# Side-chain replacements in a minibinder against a GNAT acetyltransferase

The target is a bacterial protein of the acetyltransferase (GNAT) family.

Target sequence: MTSPEIQISSDKAKLNIDFIHAELACKYWSIGIPRSIVETAIAHSLCFGVYLNESQIGFARVTSDVATFAYLSDVFILDQYQGQGYAKRLISEIQAHPQLQGLRRWMLMTQDAHSLYTQFGFKALAHPERAMEKNQPNIYQKQ

Starting binder sequence: QSIIEELEEELERLFREADRITRQMIRVQRELSAVGASDSARRARLRRRFRRLMRRRNRVNRRIRRVRRELRRARRAAAQ

Predicted complex (target, then binder):
């Protein structure tokens, strides 16, 4: 069985911002996110779109200084296109990006995709007692 | 028409339905973003509509998963 051909691109001009905004607004980690916040995050990040026949079906965003650190976030593939290896291809494309080589540390947070990221060398924190966060889990739902 | 063909057609219909709901969700979110802060009743109605669309798409996607399982079973049976 052959999968339909997708394209993965880091060209921000190709991004469908309305689509990305609507999808992030319903994700458990970003419920209710304002469009202006999505736009600002995209402007200050490396971004990757997943396209099937010119339609965007997925997204990922990397916050990075392109020298030492990368934080992978907002990764999604539309549900109906899952199970065809597209998320794996997306992460592979991100890991191969020329600006993201030689970094000292990659980080991400995931509720349910550990088996995907483990394939790329991500592991639970070796020293979780050294990690701290200041979290506002309902920041977008106050309006 | 064979069971395989019936399942393939149902899957295609479900994909079209999921895509249609995605477009509706985009439209509602655009409208919600345009509503002024003082119009809280309209914002609440739009948020409820967005959640209903989310739930509908989730149901469609659960159906897609079921049809895919049935299709795999039917294809294995036909190959024997």
């Amino acid at each position: 069985m052959t999968s339909p051909e997708i394209q993965i691109s880091s060209d921000k001009a190709k991004l469908n911002i309305d689509f990305i905004h609507a999808e992030l607004a319903c994700k458990y980690w970003s419920i209710g996110i304002p469009r202006s916040i999505v736009e600002t995050a995209i402007a200050h990040s490396l971004c990757f779109g997943v396209y099937l026949n010119e339609s965007q079906i997925g997204f990922a965003r990397v916050t990075s200084d392109v020298a030492t650190f990368a934080y992978l976030s907002d990764v999604f593939i539309l549900d109906q296109y899952q199970g065809q290896g597209y998320a794996k291809r997306l992460i592979s494309e991100i890991q191969a990006h020329p600006q993201l080589q030689g970094l000292r540390r990659w980080m991400l947070m995931t509720q349910d995709a550990h088996s995907l990221y483990t394939q790329f060398g991500f592991k639970a924190l070796a020293h979780p007692e050294r990690a701290m966060e200041k979290n506002q889990p309902n920041i977008y739902q106050k309006q | 028409q064979s069971i395989i063909e019936e399942l393939e057609e149902e899957l295609e219909r479900l994909f079209r339905e999921a895509d249609r709901i995605t477009r509706q969700m985009i439209r509602v979110q655009r409208e919600l973003s345009a509503v002024g802060a003082s119009d809280s009743a309209r914002r609440a109605r739009l948020r409820r509509r967005f959640r209903r669309l989310m739930r509908r798409r989730n149901r469609v996607n659960r159906r897609i998963r079921r049809v895919r399982r049935e299709l795999r079973r039917a294809r294995r049976a036909a190959a024997q």

All structures here are computed, and each change in binding reflects how a structure prediction model rates that variant's interface, with nothing measured.

1. Replacing binder N61 with glutamine, N61Q, makes predicted binding far weaker than in the starting design, which is the first baseline. N61 sits on the binder's second helix and rests against target D79, whereas the variant has no reliable placement on the target. Glutamine keeps the amide but adds a methylene, so this spot may have little room for extra length.

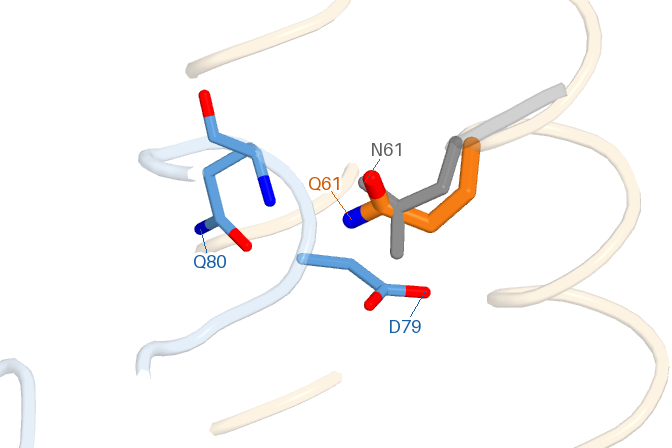
N61Q is overlaid on the baseline pose, with the old side chain gray, the new one orange, and target D79 and Q80 blue. In every panel, a dashed line is a polar contact in that particular model; a bond that most other predictions lack is treated as absent in the text.

2. R65H, one turn further along the second helix, is strongly disfavored by the calculation. Binder R65 has no consistent partner on the target, yet with histidine the model cannot settle on a bound arrangement. The direct contacts do not explain this loss.

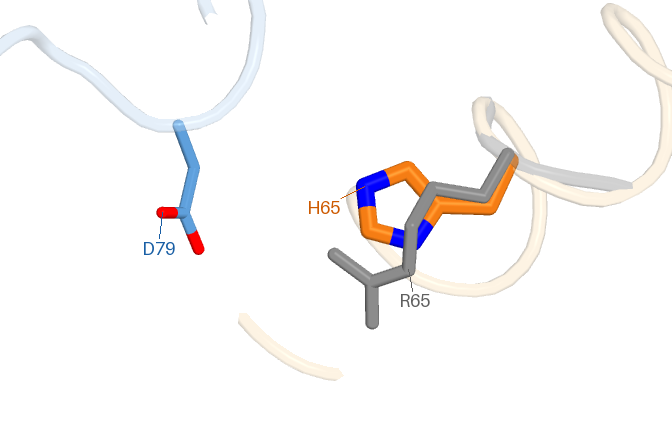
R65H is shown on the baseline pose near target D79.

3. With M25E, on the binder's first helix, the modelled interaction gets much weaker. The methionine only grazes target A22 and C26, and the glutamate variant cannot be placed with confidence. Both target side chains are small and largely nonpolar, so they probably offer a carboxylate little in exchange for the water it would lose.

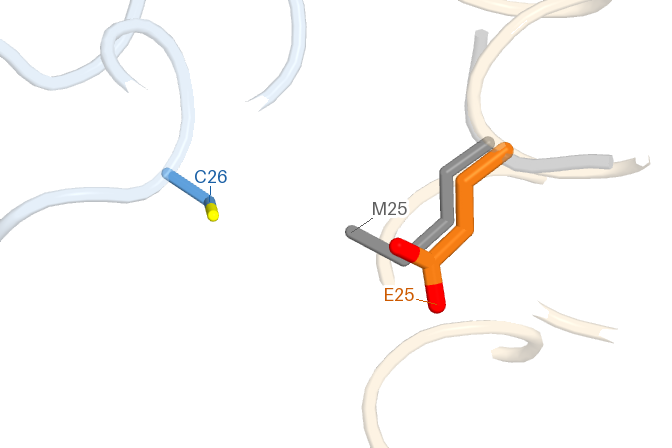
M25E is superimposed on the baseline pose beside target C26.

4. The design carrying F50L is far inferior by the score. Binder F50 reaches from the second helix to lie against target C26, while leucine leaves the geometry of the complex uncertain. Both residues are hydrophobic, which suggests that the size or flat face of the ring matters in this baseline.

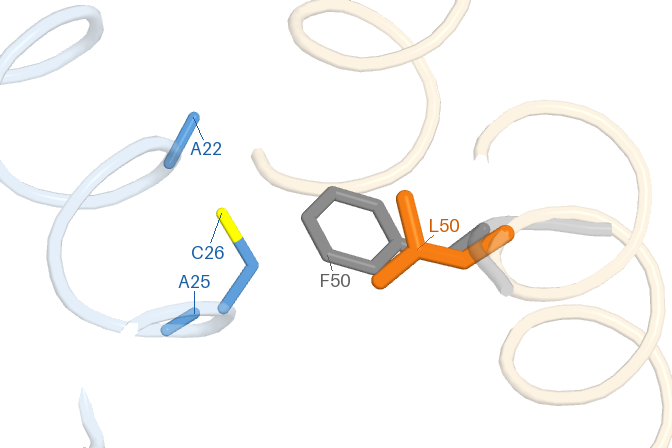
F50L appears on the baseline pose with target A22, A25 and C26.

5. Predicted binding is much weaker with I26L. On the first helix, binder I26 nestles against target D18 and F19, but its isomer leucine gives no dependable complex. Isoleucine branches at the beta carbon, next to the backbone, and leucine branches one carbon further out. That shift of bulk may spoil the fit against this target helix.

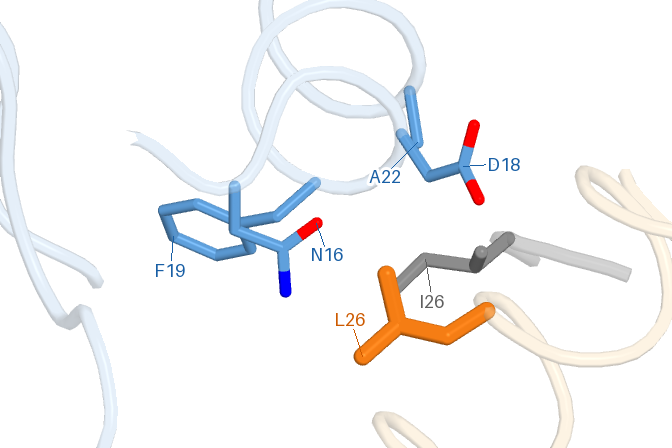
I26L is drawn with target N16, D18, F19 and A22.

6. R75P leaves predicted binding about the same and is not carried forward. Binder R75, near the end of the second helix, merely brushes target M1, and the proline makes no lasting contact. Proline usually disrupts a helix, but here it is probably too far from the main interface to matter.

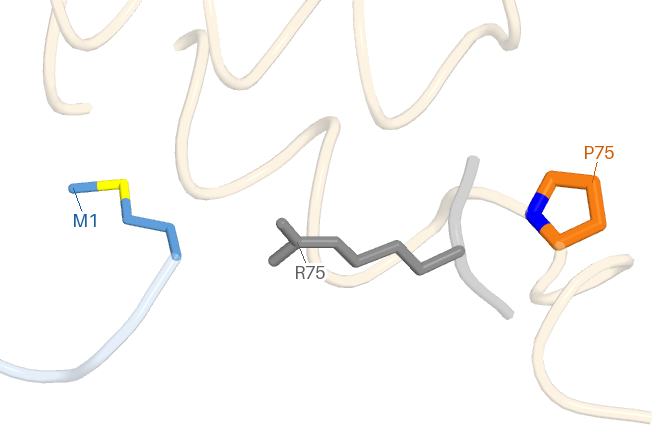
R75P is shown with target M1.

7. The calculation heavily disfavors Q29R. Binder Q29, on the first helix, lies against target H21 and A22, and the arginine variant finds no convincing docking position. A long, positively charged side chain may be hard to accommodate against the histidine ring and the small nonpolar alanine.

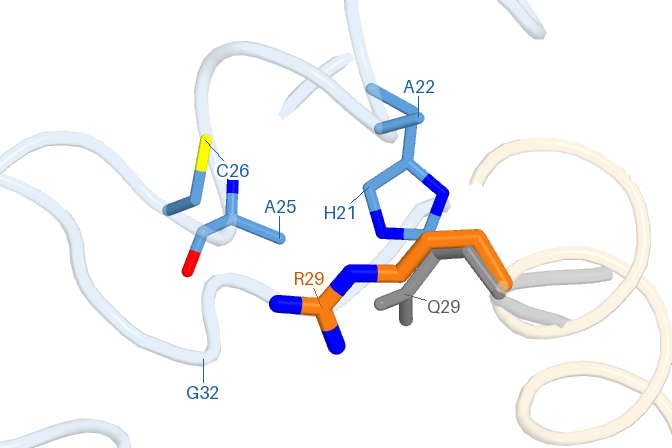
Q29R is laid onto the baseline pose near target H21, A22, A25, C26 and G32.

8. The modelled interaction gets weaker with R23A, so the starting design remains the baseline. Neither arginine nor alanine at this position on the binder's first helix holds a steady contact with the target. An indirect effect of removing the charge is possible, but the contacts offer no explanation.

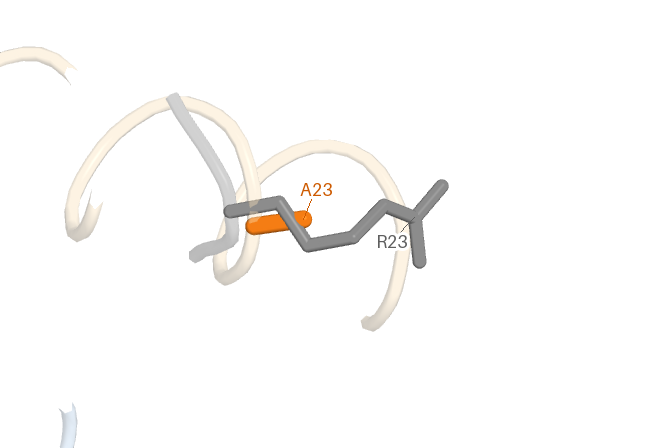
R23A is shown with no target residue close enough to draw.

9. F15M makes predicted binding stronger and becomes the new baseline. Methionine, on the binder's first helix, packs against target Q80 and Y81 just as the phenylalanine does. One turn away, binder D19 gains a hydrogen bond to target Y81. A plausible reading is that the flexible methionine preserves nonpolar packing while letting the neighboring polar groups line up better.

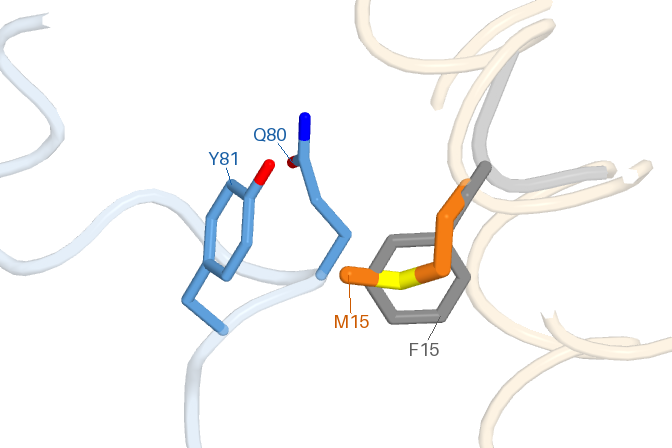
F15M is drawn beside target Q80 and Y81.

10. Added to the baseline that now carries M15, T22K is far inferior by the score. Binder T22 sits on the first helix against the ring of target F19, and with lysine the model loses confidence in the complex. A compact side chain seems to suit this close approach, where lysine would bring both excess length and a charge next to a hydrophobic surface.

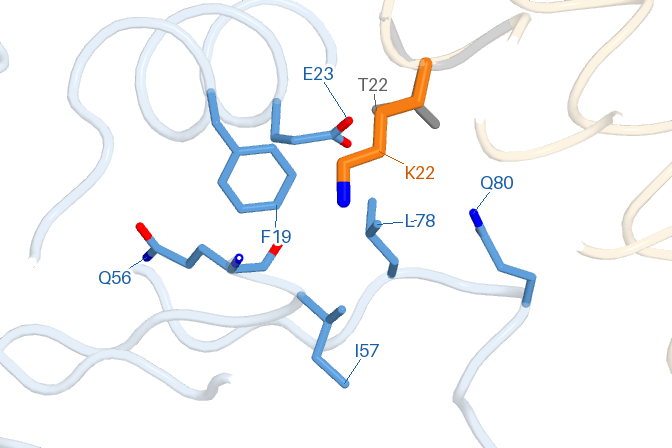
T22K is overlaid on the baseline pose among target residues including F19, E23, L78 and Q80.

11. Predicted binding becomes much weaker with M15H. Histidine at binder position 15 still lies against target Q80 and Y81, so the contacts alone do not account for the drop. It is more polar than methionine or phenylalanine and may pay more for being shielded from water. Touching the same partners does not guarantee an equally favorable interaction.

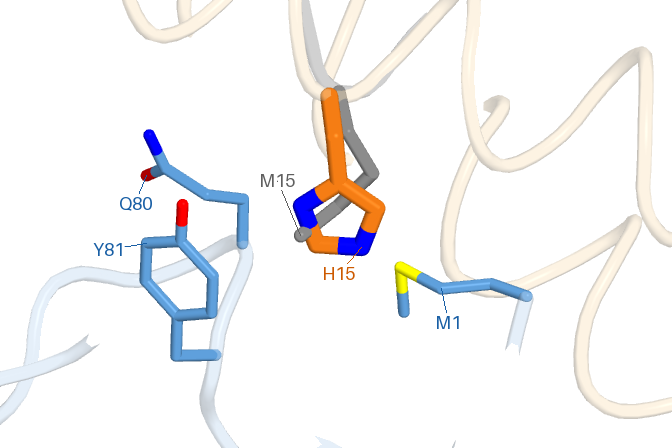
M15H is shown with target M1, Q80 and Y81.

12. R68Q is sharply disfavored by the calculation. From the second helix, binder R68 donates hydrogen bonds to the backbone of target Q80 and Q82, whereas glutamine only skims target Q80 and Q84. Binder N61 also loses the hydrogen bond it makes in this baseline to the backbone of target Q80. Arginine's reach and multiple donors probably secure this stretch of the target and help hold the neighboring contact in place.

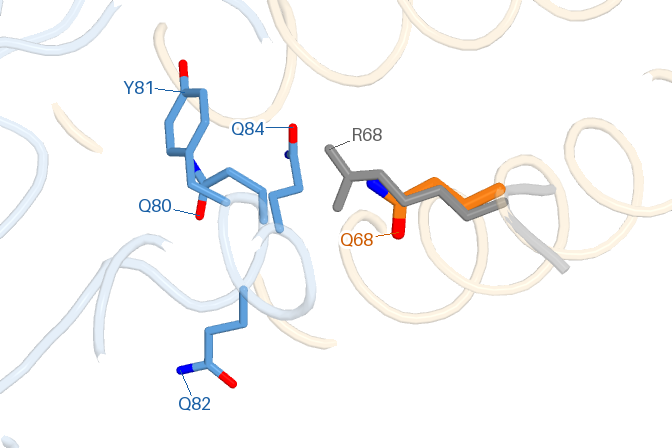
R68Q is drawn with target Q80, Y81, Q82 and Q84.

13. With M15S, the modelled interaction gets far weaker. Binder M15 is well seated on target Q80 and Y81, but the short serine scarcely reaches them. Taken with the phenylalanine and histidine results, this suggests that the position needs both length and nonpolar character.

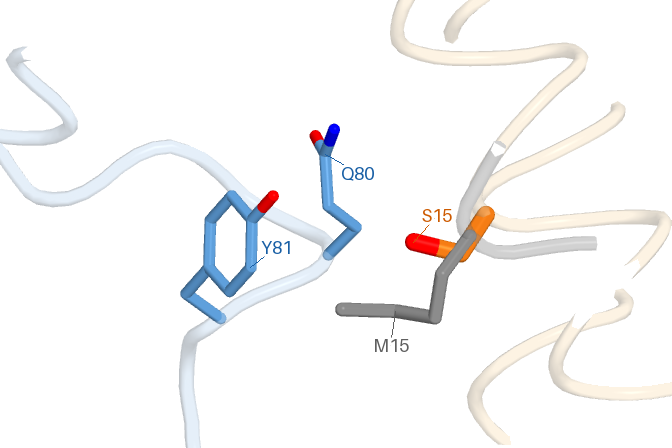
M15S appears next to target Q80 and Y81.

14. The D19P design is inferior by the score. Binder D19, on the first helix, forms hydrogen bonds with target Q80 and Y81, while proline makes only a glancing contact with that glutamine. Binder N61 also loses its packing and backbone hydrogen bond with target Q80. Proline cannot replace the carboxylate's bonds, and it may distort the helix enough to disturb contacts elsewhere.

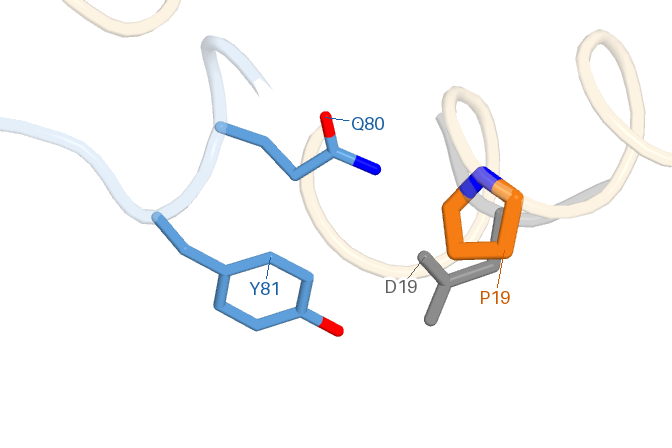
D19P is shown beside target Q80 and Y81.

15. S33Y makes predicted binding much weaker. Binder S33, late in the first helix, lightly touches target H21. The tyrosine instead leans on target R35, and binder R47 gains a hydrogen bond to target Q143. These added contacts do not explain the loss, though the large ring might shift the binder away from a better fit.

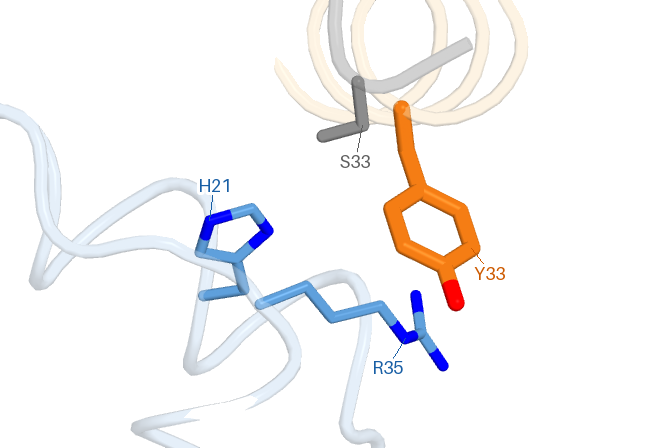
S33Y is drawn with target H21 and R35.

16. The calculation strongly disfavors N61R. In the baseline, binder N61 fits against target D79 and Q80 and donates a hydrogen bond to the latter's backbone. Arginine, like glutamine earlier, yields no trustworthy bound structure. Both can donate hydrogen bonds but are longer than asparagine, which points to length as the likely problem.

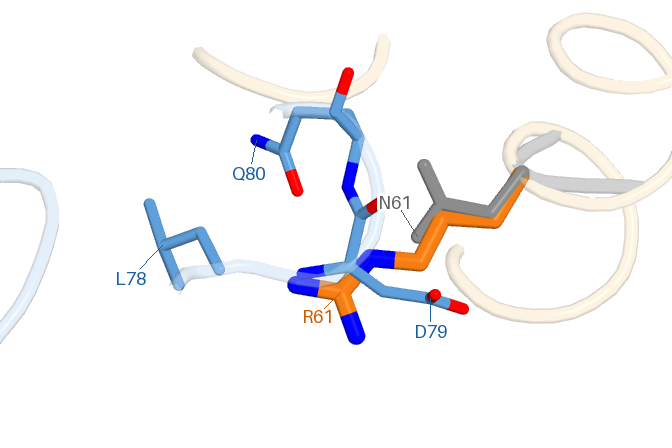
N61R is superimposed on the baseline pose with target L78, D79 and Q80.

17. The modelled interaction gets stronger with I26T, which joins F15M in the baseline. Threonine keeps the isoleucine's contacts with target D18 and F19. Elsewhere, binder D19 now packs against target Y81, and binder T22 against target L78. Threonine retains the beta branch that leucine lacks and is smaller than isoleucine, so it may let the first helix settle more closely along the target.

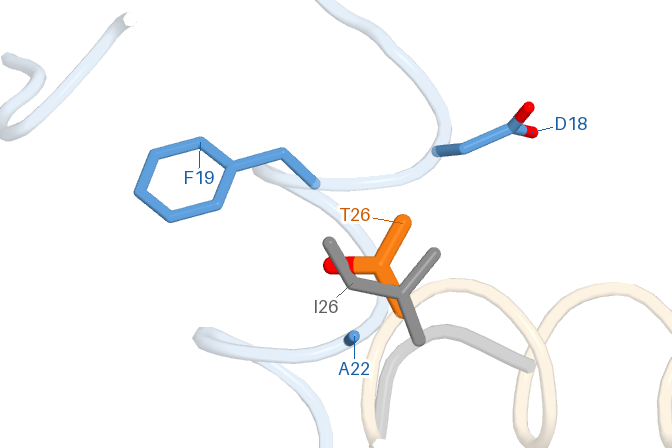
I26T is shown with target D18, F19 and A22.

18. Q29Y is superior by the score and is carried forward alongside F15M and I26T. The binder's tyrosine covers target H21 and A22, as the glutamine does, and also extends to target A25. A broad, uncharged ring plausibly suits this surface of histidine and alanines better than either glutamine or the charged arginine tried earlier.

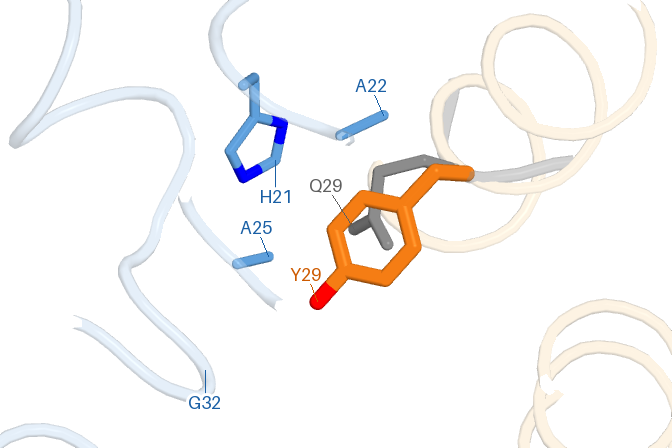
Q29Y is drawn with target H21, A22, A25 and G32.

19. Predicted binding is far weaker with D19Y, and the baseline keeps its aspartate. Binder D19 hydrogen-bonds to target Q80 and Y81 and also rests against the Y81 ring, whereas the variant has no well-defined position on the target. Tyrosine is probably too bulky to reproduce this short-range polar arrangement. The loss with proline likewise suggests that the carboxylate's bonds matter.

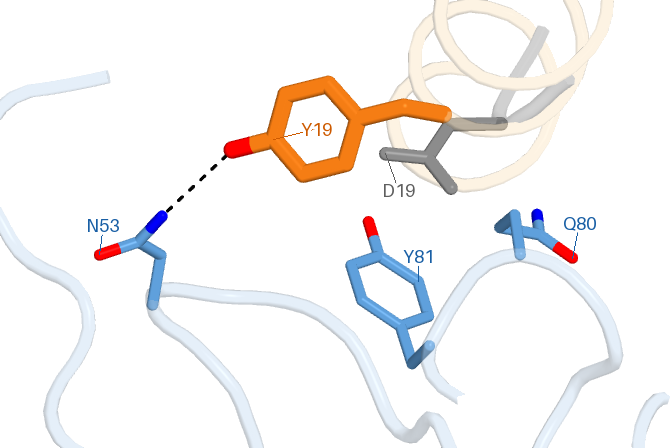
D19Y is shown with target N53, Q80 and Y81.

The best design overall is F15M+I26T+Q29Y. Its predicted binding is far stronger than that of the starting design, and its interface is modelled with confidence.

Final binder sequence: QSIIEELEEELERLMREADRITRQMTRVYRELSAVGASDSARRARLRRRFRRLMRRRNRVNRRIRRVRRELRRARRAAAQ

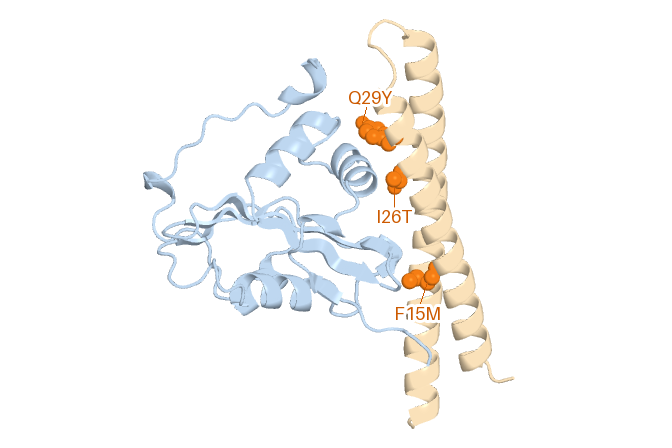
The whole final complex is shown with the target pale blue, the binder pale orange, and the side chains from F15M+I26T+Q29Y as orange spheres.

The predictions favor a binder that engages two neighboring parts of this target. The first is target L78 through Q82, where hydrogen bonds and packing work together. Binder position 15 does best with a flexible nonpolar side chain, methionine, against target Q80 and Y81, while binder A18 also touches target Q80. Binder D19 supplies a short hydrogen-bond acceptor for the same target pair. The binder's compact T22 bonds to target Q80 and packs against target F19 and L78. From the second helix, the calculation prefers a short amide at binder position 61 and a long arginine at 68, both bonding to the target backbone.

The second part is the target's helical stretch from D18 to C26. Here the predictions favor a small beta-branched residue at binder position 26, against target D18 and F19, and a tyrosine ring at binder position 29, across target H21, A22 and A25. In the final model, binder R30 and R57 form salt bridges with target D18 and E23 respectively, and binder M54 lies against target C26, although none of these binder residues is tested by replacement.

The calculation disfavors longer side chains at binder position 61, a shorter one at 68, polar residues at 15, leucine at 26, proline or tyrosine at 19, and a large ring at 33. The charged residues tried at binder positions 22, 25 and 29 fare badly as well. The predictions also favor keeping binder R23, F50 and R65, even though none is among the final model's steady contacts, so a position without an obvious partner is not necessarily free to change.